Changing a nanobody against a PqqD family protein

The target is a PqqD family protein from Bacteroidales.

Target sequence: MRIRKGFVLRKICGEWVIEGEGLEQIDFNKLVILNTSAAYLWEQVEEKEFSVEQLADLLIKRYGIARELAVRDAASLCEQWVKVGLVE

Starting nanobody, numbered sequentially along its chain: QVQLVESGGGLVRTGGSLRLSCAASGSSFTIYIAKWYRQAPGLQREWIATIYRNGENEYASSVEGRFTGSRENEETVYLYLNNLEPEDTAVYYCEVERLSDGRNYWGQGTQVTVSS

A model of the two together, with the target as the first chain:
Amino acid sequence: MRIRKGFVLRKICGEWVIEGEGLEQIDFNKLVILNTSAAYLWEQVEEKEFSVEQLADLLIKRYGIARELAVRDAASLCEQWVKVGLVE
Amino acid sequence: QVQLVESGGGLVRTGGSLRLSCAASGSSFTIYIAKWYRQAPGLQREWIATIYRNGENEYASSVEGRFTGSRENEETVYLYLNNLEPEDTAVYYCEVERLSDGRNYWGQGTQVTVSS
């Protein structure tokens, strides 16, 4: 999967915010702010093809969590990003 | 449902100690980063500590050397309050990151009262 073109992550007043370029911003009232961990993953896979397993590997490297927890959390986050139209 | 609960507050004399806990419960909750804040009556909420999984925690200068954070497990963190002063009287809040939905969660707060 891949982050759709036209979405950029910005840090604004201490918050990680996804902004749409042009008219894309209209549809993101539900997922405007990312927490620090989700923002980290977004930055690592921006402009790239990626998988749930690659996100899980990044979480394990950064936070030292068990693989089964990392895979579960990464899969859930990807599901949310697909649902709100951020990834394809 | 996700629940985040602070506990361990109470009344203690100046110079005393307390251990606050912040526990997450619910399906698929893992604490990645936890932050502690406090709010005294009539004041704005103040950041006091950030607890990382690697133990390289950060503290506000007002509490550094007296307060120590630690992580119990995937779902629980602690904040140890030592050498408490009356000005430490506040409601203490925990904020945690949940990755599965990309959001942060707050607890209800726990009251700490330090008497002279």

Every structure and binding outcome described here is predicted by computer, not measured.

1. The first variant is Arg53Gln + Ser100Phe. In the nanobody's CDR2, Arg53 lies against target Tyr63 and Ile65 and hydrogen-bonds to the Tyr63 backbone. In CDR3, the backbone of Ser100 bonds to target Ser76. Predicted binding is much weaker, and the starting sequence remains the working design. No reliable complex emerges, so the cause is uncertain: a phenyl ring may crowd the target helix, or the shorter glutamine may lose the arginine's contacts.

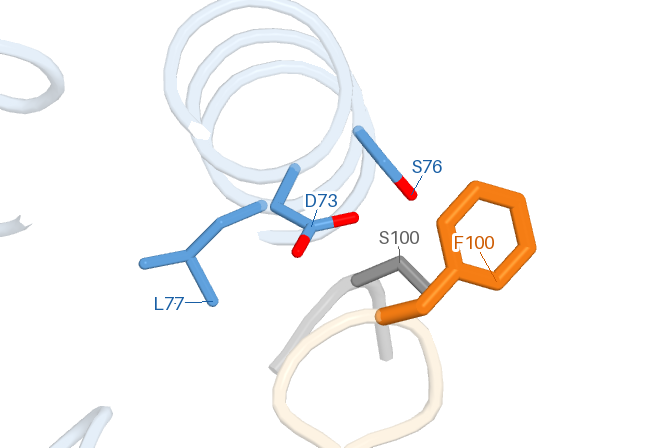
Ser100Phe beside target Asp73, Ser76 and Leu77, with the old side chain gray, the new one orange and target residues blue. The close-ups each come from a single predicted structure, whose polar contacts are dashed; the description keeps to bonds found in a majority of the models.

2. Ser100Leu + Gly102Pro alters two CDR3 residues that hydrogen-bond through their backbones, to target Ser76 and Asn35 respectively. This variant is expected to be a far weaker binder and is dropped. Its placement on the target is uncertain. Proline lacks a backbone NH and restricts the loop's shape, which could disrupt pairing with Asn35, though the leucine may also contribute.

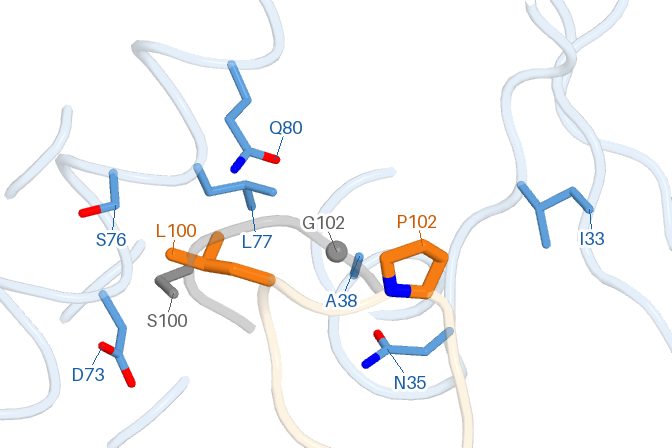
Ser100Leu and Gly102Pro, with target residues including Asn35, Asp73 and Ser76.

3. Tyr32Val + Ile33Tyr changes CDR1. Tyr32 sits among target Leu59, Tyr63, Ile65 and Asp73, hydrogen-bonding to the aspartate, while the nanobody's Ile33 touches target Thr36 and Tyr63. Predicted affinity decreases sharply, and neither change is kept. The model finds no convincing binding mode. Moving the bulk from one position to its neighbour may spoil the fit to this largely hydrophobic patch.

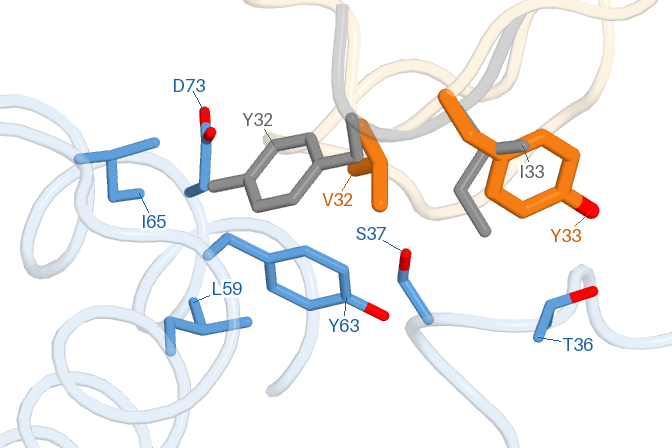
Tyr32Val and Ile33Tyr overlaid on the working design's pose, near target Thr36, Leu59, Tyr63 and Asp73.

4. Next comes Ser28Arg + Leu99Ile. Ser28 in CDR1 touches and hydrogen-bonds to target Arg72, and Leu99 in CDR3 contacts target Ser37, Ala38, Leu41, Leu59, Asp73 and Leu77. Predicted binding is stronger, and this becomes the working design. Arg28 only grazes Arg72, and Ile99 retains Ser37, Leu59 and Asp73. Nanobody Gly102 gains a backbone hydrogen bond to target Asn35, while nanobody Ile33 leaves target Thr36. Isoleucine may seat CDR3 better, but the reduced packing offers no clear explanation.

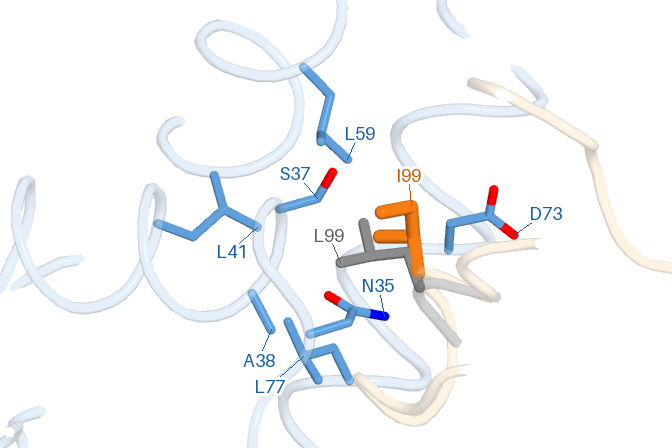
Leu99Ile among target Asn35, Ser37, Ala38, Leu41, Leu59, Asp73 and Leu77.

5. Asp101Val + Gly102Pro replaces a CDR3 aspartate that brushes target Leu77 and Gln80, along with the glycine bonded to target Asn35. The result is a large decrease in predicted affinity, so the working design stands. The complex cannot be modelled reliably. Both variants with Pro102 have now fared badly, suggesting that the loop needs glycine's flexibility or its NH, although neither tests proline alone.

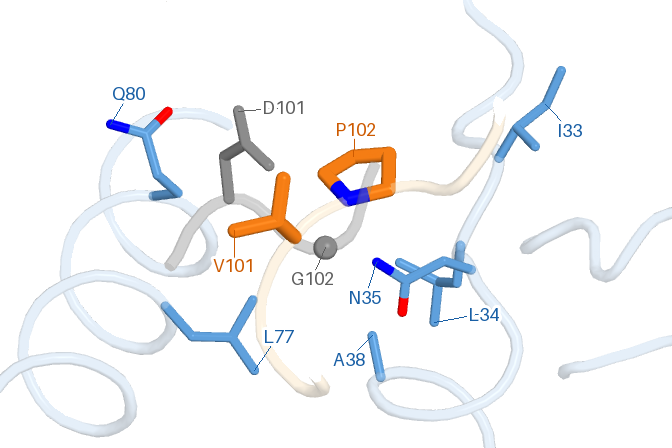
Asp101Val and Gly102Pro overlaid on the working design's pose, near target Asn35, Leu77 and Gln80.

6. Arg28Gln + Arg103Ile removes two arginines, one in CDR1 skimming target Arg72 and one in CDR3 whose backbone bonds to target Asn35. Predicted affinity increases, and both changes are carried forward. Gln28 lightly touches target Arg72, Asp73 and Ser76, Ile103 preserves the backbone bond, and Ile99 loses contact with target Ser37. Removing a positive charge beside Arg72 plausibly helps, and the β-branched isoleucine may favor an extended backbone.

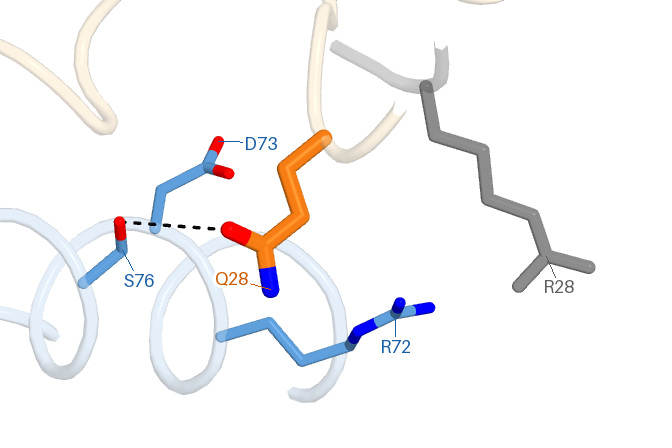
Arg28Gln beside target Arg72, Asp73 and Ser76.

7. Glu97Asp + Asn104Ser shortens two CDR3 side chains. Glu97 rests against target Asn35 and Thr36 and hydrogen-bonds to the backbones and side chains of Thr36 and Ser37, while Asn104 just reaches Asn35. The variant is expected to be a stronger binder and becomes the working design. Asp97 contacts Asn35 and Ser37, keeping the Ser37 bonds but giving up Thr36, and Ser104 remains marginal. A carboxylate suits the exposed NH groups at the start of a helix, and aspartate may supply one with less flexibility to lose, though either change could be responsible.

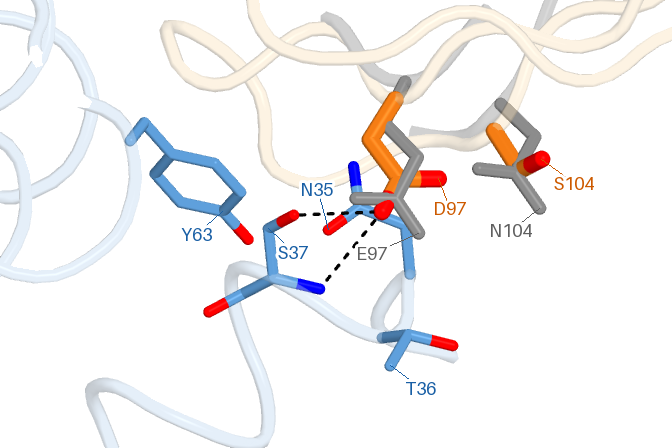
Glu97Asp and Asn104Ser with target Asn35, Thr36, Ser37 and Tyr63.

8. Arg53Leu + Ser100Asn follows. In the working design, Arg53 now touches only target Ile65, while Ser100 lies against target Asp73 and bonds through its backbone to Ser76 and the Leu77 backbone. Predicted binding is far weaker, and the variant is set aside without a trustworthy structure. Leucine should suit Ile65 chemically, so suspicion falls on crowding at position 100, but the loss of arginine cannot be excluded.

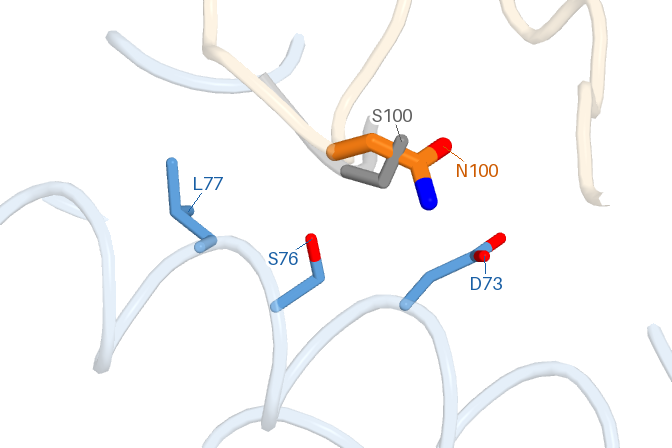
Ser100Asn beside target Asp73, Ser76 and Leu77.

9. Asp101Asn + Ser104Gly changes CDR3 residues that make only glancing contact, with target Leu77 and Asn35 respectively. Predicted affinity decreases greatly, and the working design is retained. No dependable pose is found, and such faint original contacts do not explain why. These residues may help shape the loop itself.

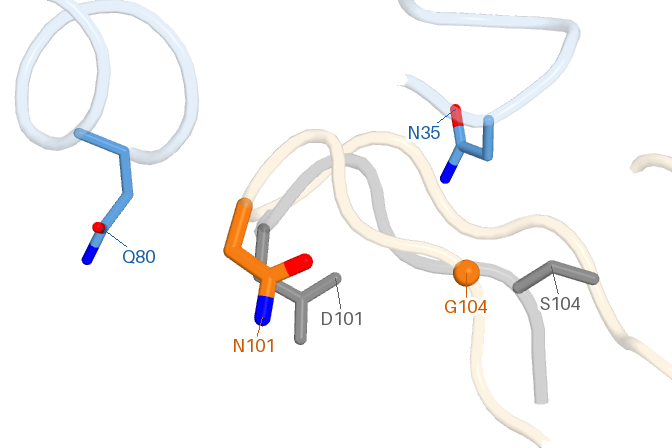
Asp101Asn and Ser104Gly with target Asn35 and Gln80.

10. Gln28Phe + Tyr32Asn returns to CDR1, where Gln28 now rests on target Arg72 and Tyr32 contacts target Leu59, Tyr63, Ile65 and Asp73. Predicted binding is about the same, and the changes are not adopted. Phe28 lies against Arg72, while Asn32 touches Tyr63 and hydrogen-bonds to target Ser37. Nanobody Ile33 regains target Thr36, and Gly102 loses a bond to target Asn35. The new polar bond, perhaps with a favorable ring–arginine contact, may offset the lost tyrosine packing.

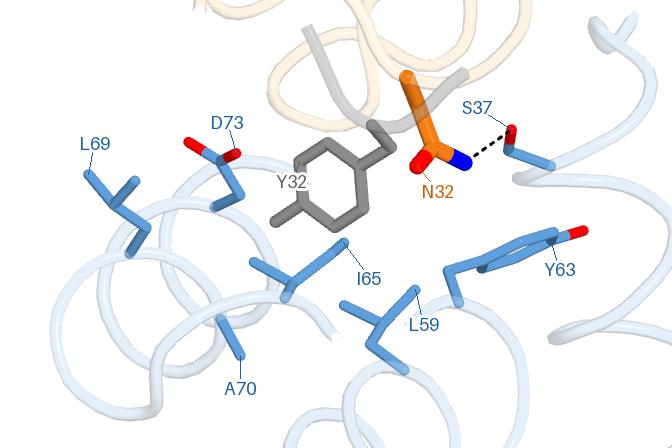
Tyr32Asn with target residues including Ser37, Leu59, Tyr63 and Asp73.

11. Asp97Ser + Ile103Leu replaces the carboxylate bonded to target Ser37 and a residue whose backbone bonds to target Asn35. The expectation is a much weaker binder, so both changes are discarded. The nanobody has no well-defined position in the model. Serine, shorter and uncharged, probably engages the start of the helix less well than either acid, although Leu103 could also disturb the loop.

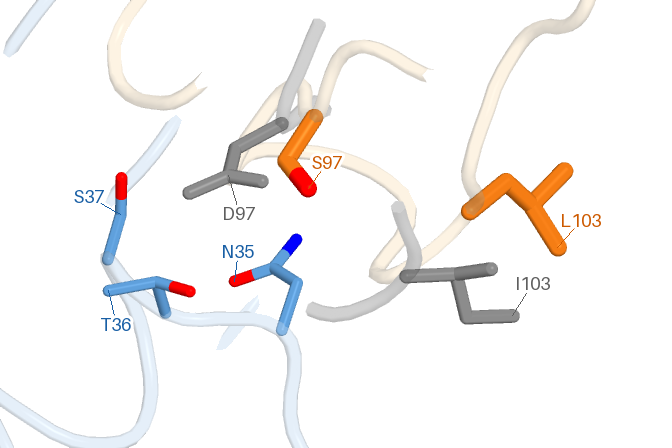
Asp97Ser and Ile103Leu with target Asn35, Thr36 and Ser37.

12. Gln28Asn + Tyr32Trp shortens the side chain on target Arg72 and enlarges the ring lying on target Leu59, Tyr63, Ile65 and Asp73. Predicted affinity decreases steeply, and the working design stays. Yet Asn28 still touches Arg72, Trp32 keeps the tyrosine's contacts and hydrogen bond while adding target Ala70, and Ile99 regains target Ser37. The contacts do not account for the loss, a reminder that touching more of the target need not improve a prediction.

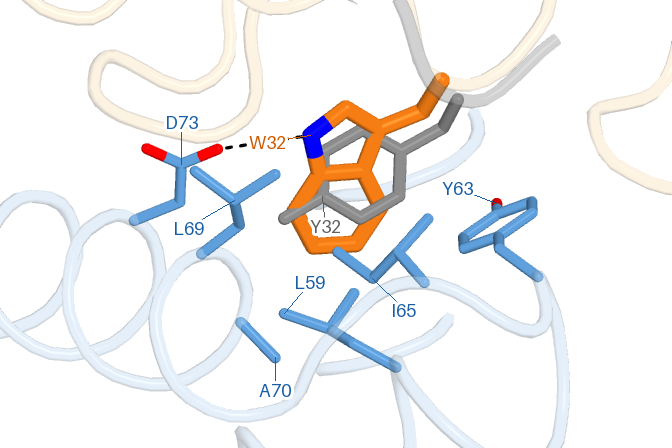
Tyr32Trp among target Leu59, Tyr63, Ile65, Leu69, Ala70 and Asp73.

13. Tyr32Arg + Arg98Lys changes the tyrosine on the target's hydrophobic patch and a CDR3 arginine whose backbone bonds to target Asn35. Predicted binding is much weaker, and the variant is dropped with its binding mode unresolved. Although Arg32 could in principle pair with target Asp73, burying its charge near Leu59 and Ile65 may be costly. The lysine's share is unknown.

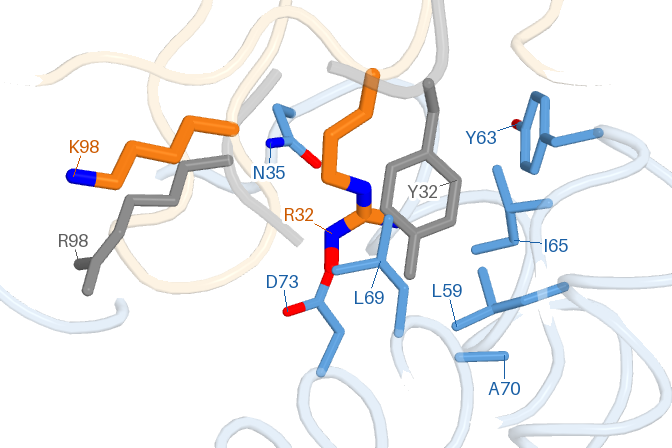
Tyr32Arg and Arg98Lys with target residues including Asn35, Leu59, Tyr63 and Asp73.

14. Tyr32Gln + Arg98Asn puts neutral amides at the same positions, replacing the ring against target Tyr63 and the arginine beside target Asn35. A far weaker binder is expected, and nothing is carried forward. There is no credible complex to inspect. Since Asn32 is tolerated alongside Phe28, losing the ring is not a sufficient explanation; glutamine's length or the removal of Arg98 may matter.

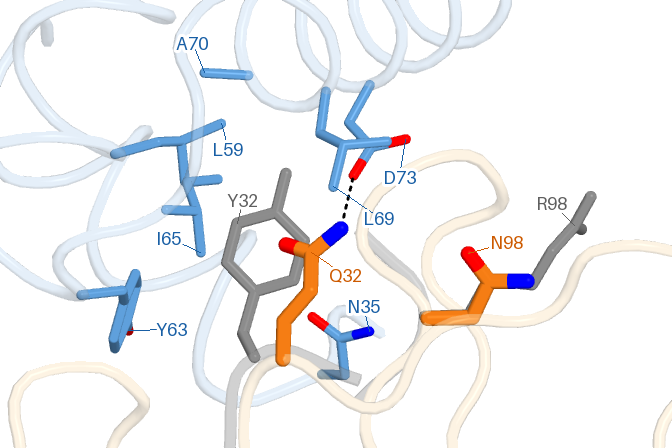
Tyr32Gln and Arg98Asn with target residues including Asn35, Tyr63, Ile65 and Asp73.

15. Gln28Tyr + Ser100Tyr introduces rings where Gln28 meets target Arg72 and Ser100 meets target Asp73, Ser76 and Leu77. Predicted affinity decreases markedly, leaving the working design in place. Tyr28 stays on Arg72. Tyr100 lies across Arg72, Asp73 and Ser76, and its backbone bonds to Ser76 and target Gln80, but the pairing with Leu77 is gone. This suggests that a large side chain shifts the loop along the helix.

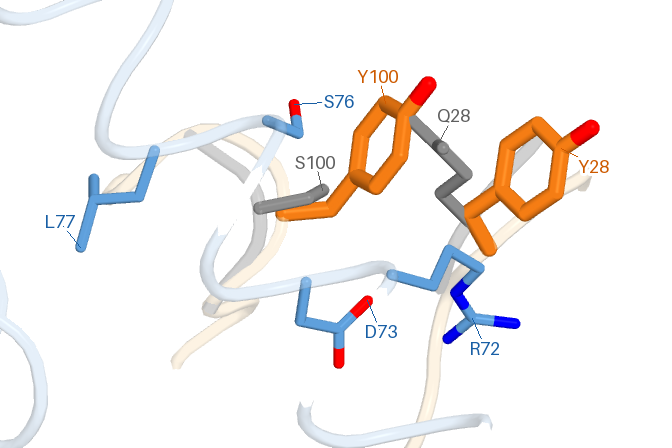
Gln28Tyr and Ser100Tyr with target Arg72, Asp73, Ser76 and Leu77.

16. Tyr32Phe + Gly102Ser removes the hydroxyl that bonds to target Asp73 and adds a side chain where CDR3 pairs with target Asn35. Predicted binding is far weaker, and neither change survives. The model cannot place this variant with confidence. The missing hydrogen bond may be responsible, or serine may not fit the space or backbone shape available to glycine.

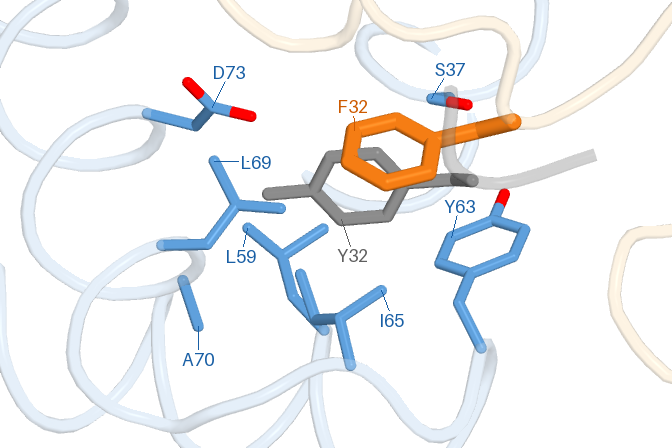
Tyr32Phe with target residues including Leu59, Tyr63, Ile65 and Asp73.

17. Asp97Pro + Ser100Pro alters the CDR3 residues bonded to target Ser37 on one side and target Ser76 and Leu77 on the other. This is expected to be a much weaker binder and is not kept. No reliable arrangement is predicted. Pro97 has no carboxylate and Pro100 no backbone NH, so both attachments may suffer, along with the loop's shape.

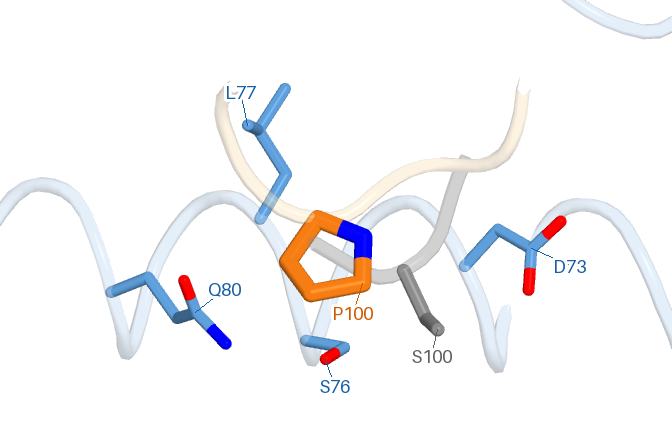
Ser100Pro beside target Asp73, Ser76, Leu77 and Gln80.

18. Ile33Leu + Arg98Glu changes the CDR1 residue touching target Tyr63 and reverses the charge of a residue whose backbone bonds to target Asn35. Predicted affinity decreases substantially, and the variant is rejected. Leu33 shifts to target Thr36, and Glu98 keeps the backbone bond but sits near target Asp73. Elsewhere, nanobody Lys35 bonds to Thr36, Ile99 gains target Ser37 and Leu41, and framework Glu74 leaves target Leu69. Repulsion between Glu98 and Asp73 plausibly outweighs the gains, though the lost packing may count too.

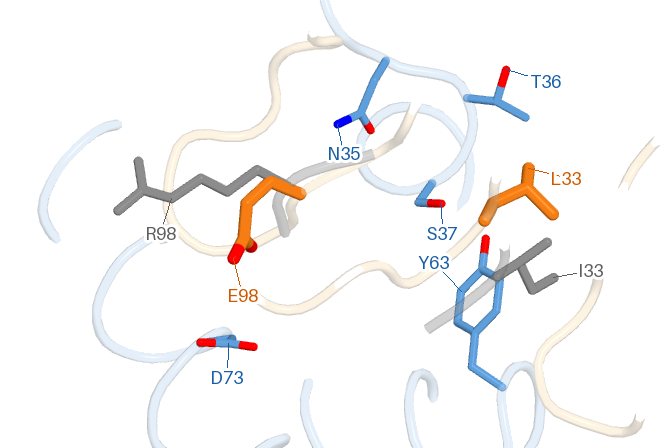
Ile33Leu and Arg98Glu with target Asn35, Thr36, Ser37, Tyr63 and Asp73.

19. Tyr32Arg + Ser100Leu replaces two residues that both touch target Asp73, one from the hydrophobic patch and one beside Ser76 and Leu77. Predicted binding is much weaker, and the working design is unchanged. The pose is again uncertain. Each change has fared poorly with another partner, consistent with an unfavorable charge at position 32 and crowding at position 100.

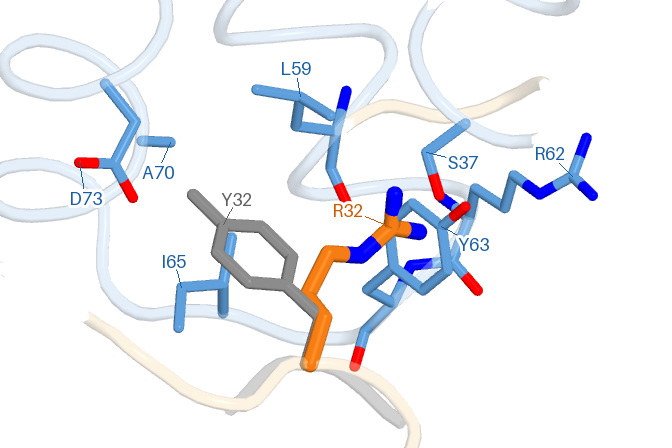
Tyr32Arg overlaid on the working design's pose, near target Leu59, Arg62, Tyr63 and Asp73.

The best design overall is variant 7, which differs from the start by Ser28Gln + Glu97Asp + Leu99Ile + Arg103Ile + Asn104Ser. Its predicted binding is far stronger than the starting nanobody's, and its interface is modelled with confidence.

Final sequence: QVQLVESGGGLVRTGGSLRLSCAASGSQFTIYIAKWYRQAPGLQREWIATIYRNGENEYASSVEGRFTGSRENEETVYLYLNNLEPEDTAVYYCEVDRISDGISYWGQGTQVTVSS

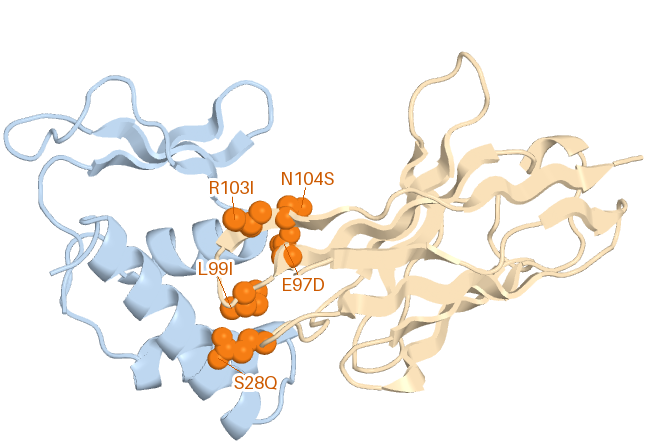
The final complex, with the target pale blue, the nanobody pale orange and side chains that differ from the start as orange spheres.

Because the changes come in pairs, preferences at single positions are inferences. The predictions favor a CDR3 that binds largely through its backbone, with Arg98, Gly102 and Ile103 holding target Asn35 and Ser100 holding target Ser76 and Leu77. That arrangement appears to suit a small serine at position 100 and glycine at 102. They also favor an acid at 97 for target Ser37, aspartate in the best design, and a hydrophobic residue such as isoleucine at 99 against target Leu59.

In CDR1, the predictions favor Tyr32, which covers target Leu59, Tyr63 and Ile65 while bonding to Asp73. Of the replacements tried, only asparagine, paired with Phe28, matches it. An uncharged residue at 28 suits target Arg72, to which nanobody Thr30 also hydrogen-bonds. The nanobody's Ile33, Arg53 and Glu74 complete the interface against target Tyr63, Ile65 and Leu69 respectively.

The predictions disfavor proline at the CDR3 positions tried, larger side chains at 100 or 102, loss of the acid at 97, arginine or tryptophan at 32, and a negative charge at 98 near target Asp73. Every variant replacing Arg98 or Asp101 fares poorly, so both are best retained even though their side chains show little contact with the target.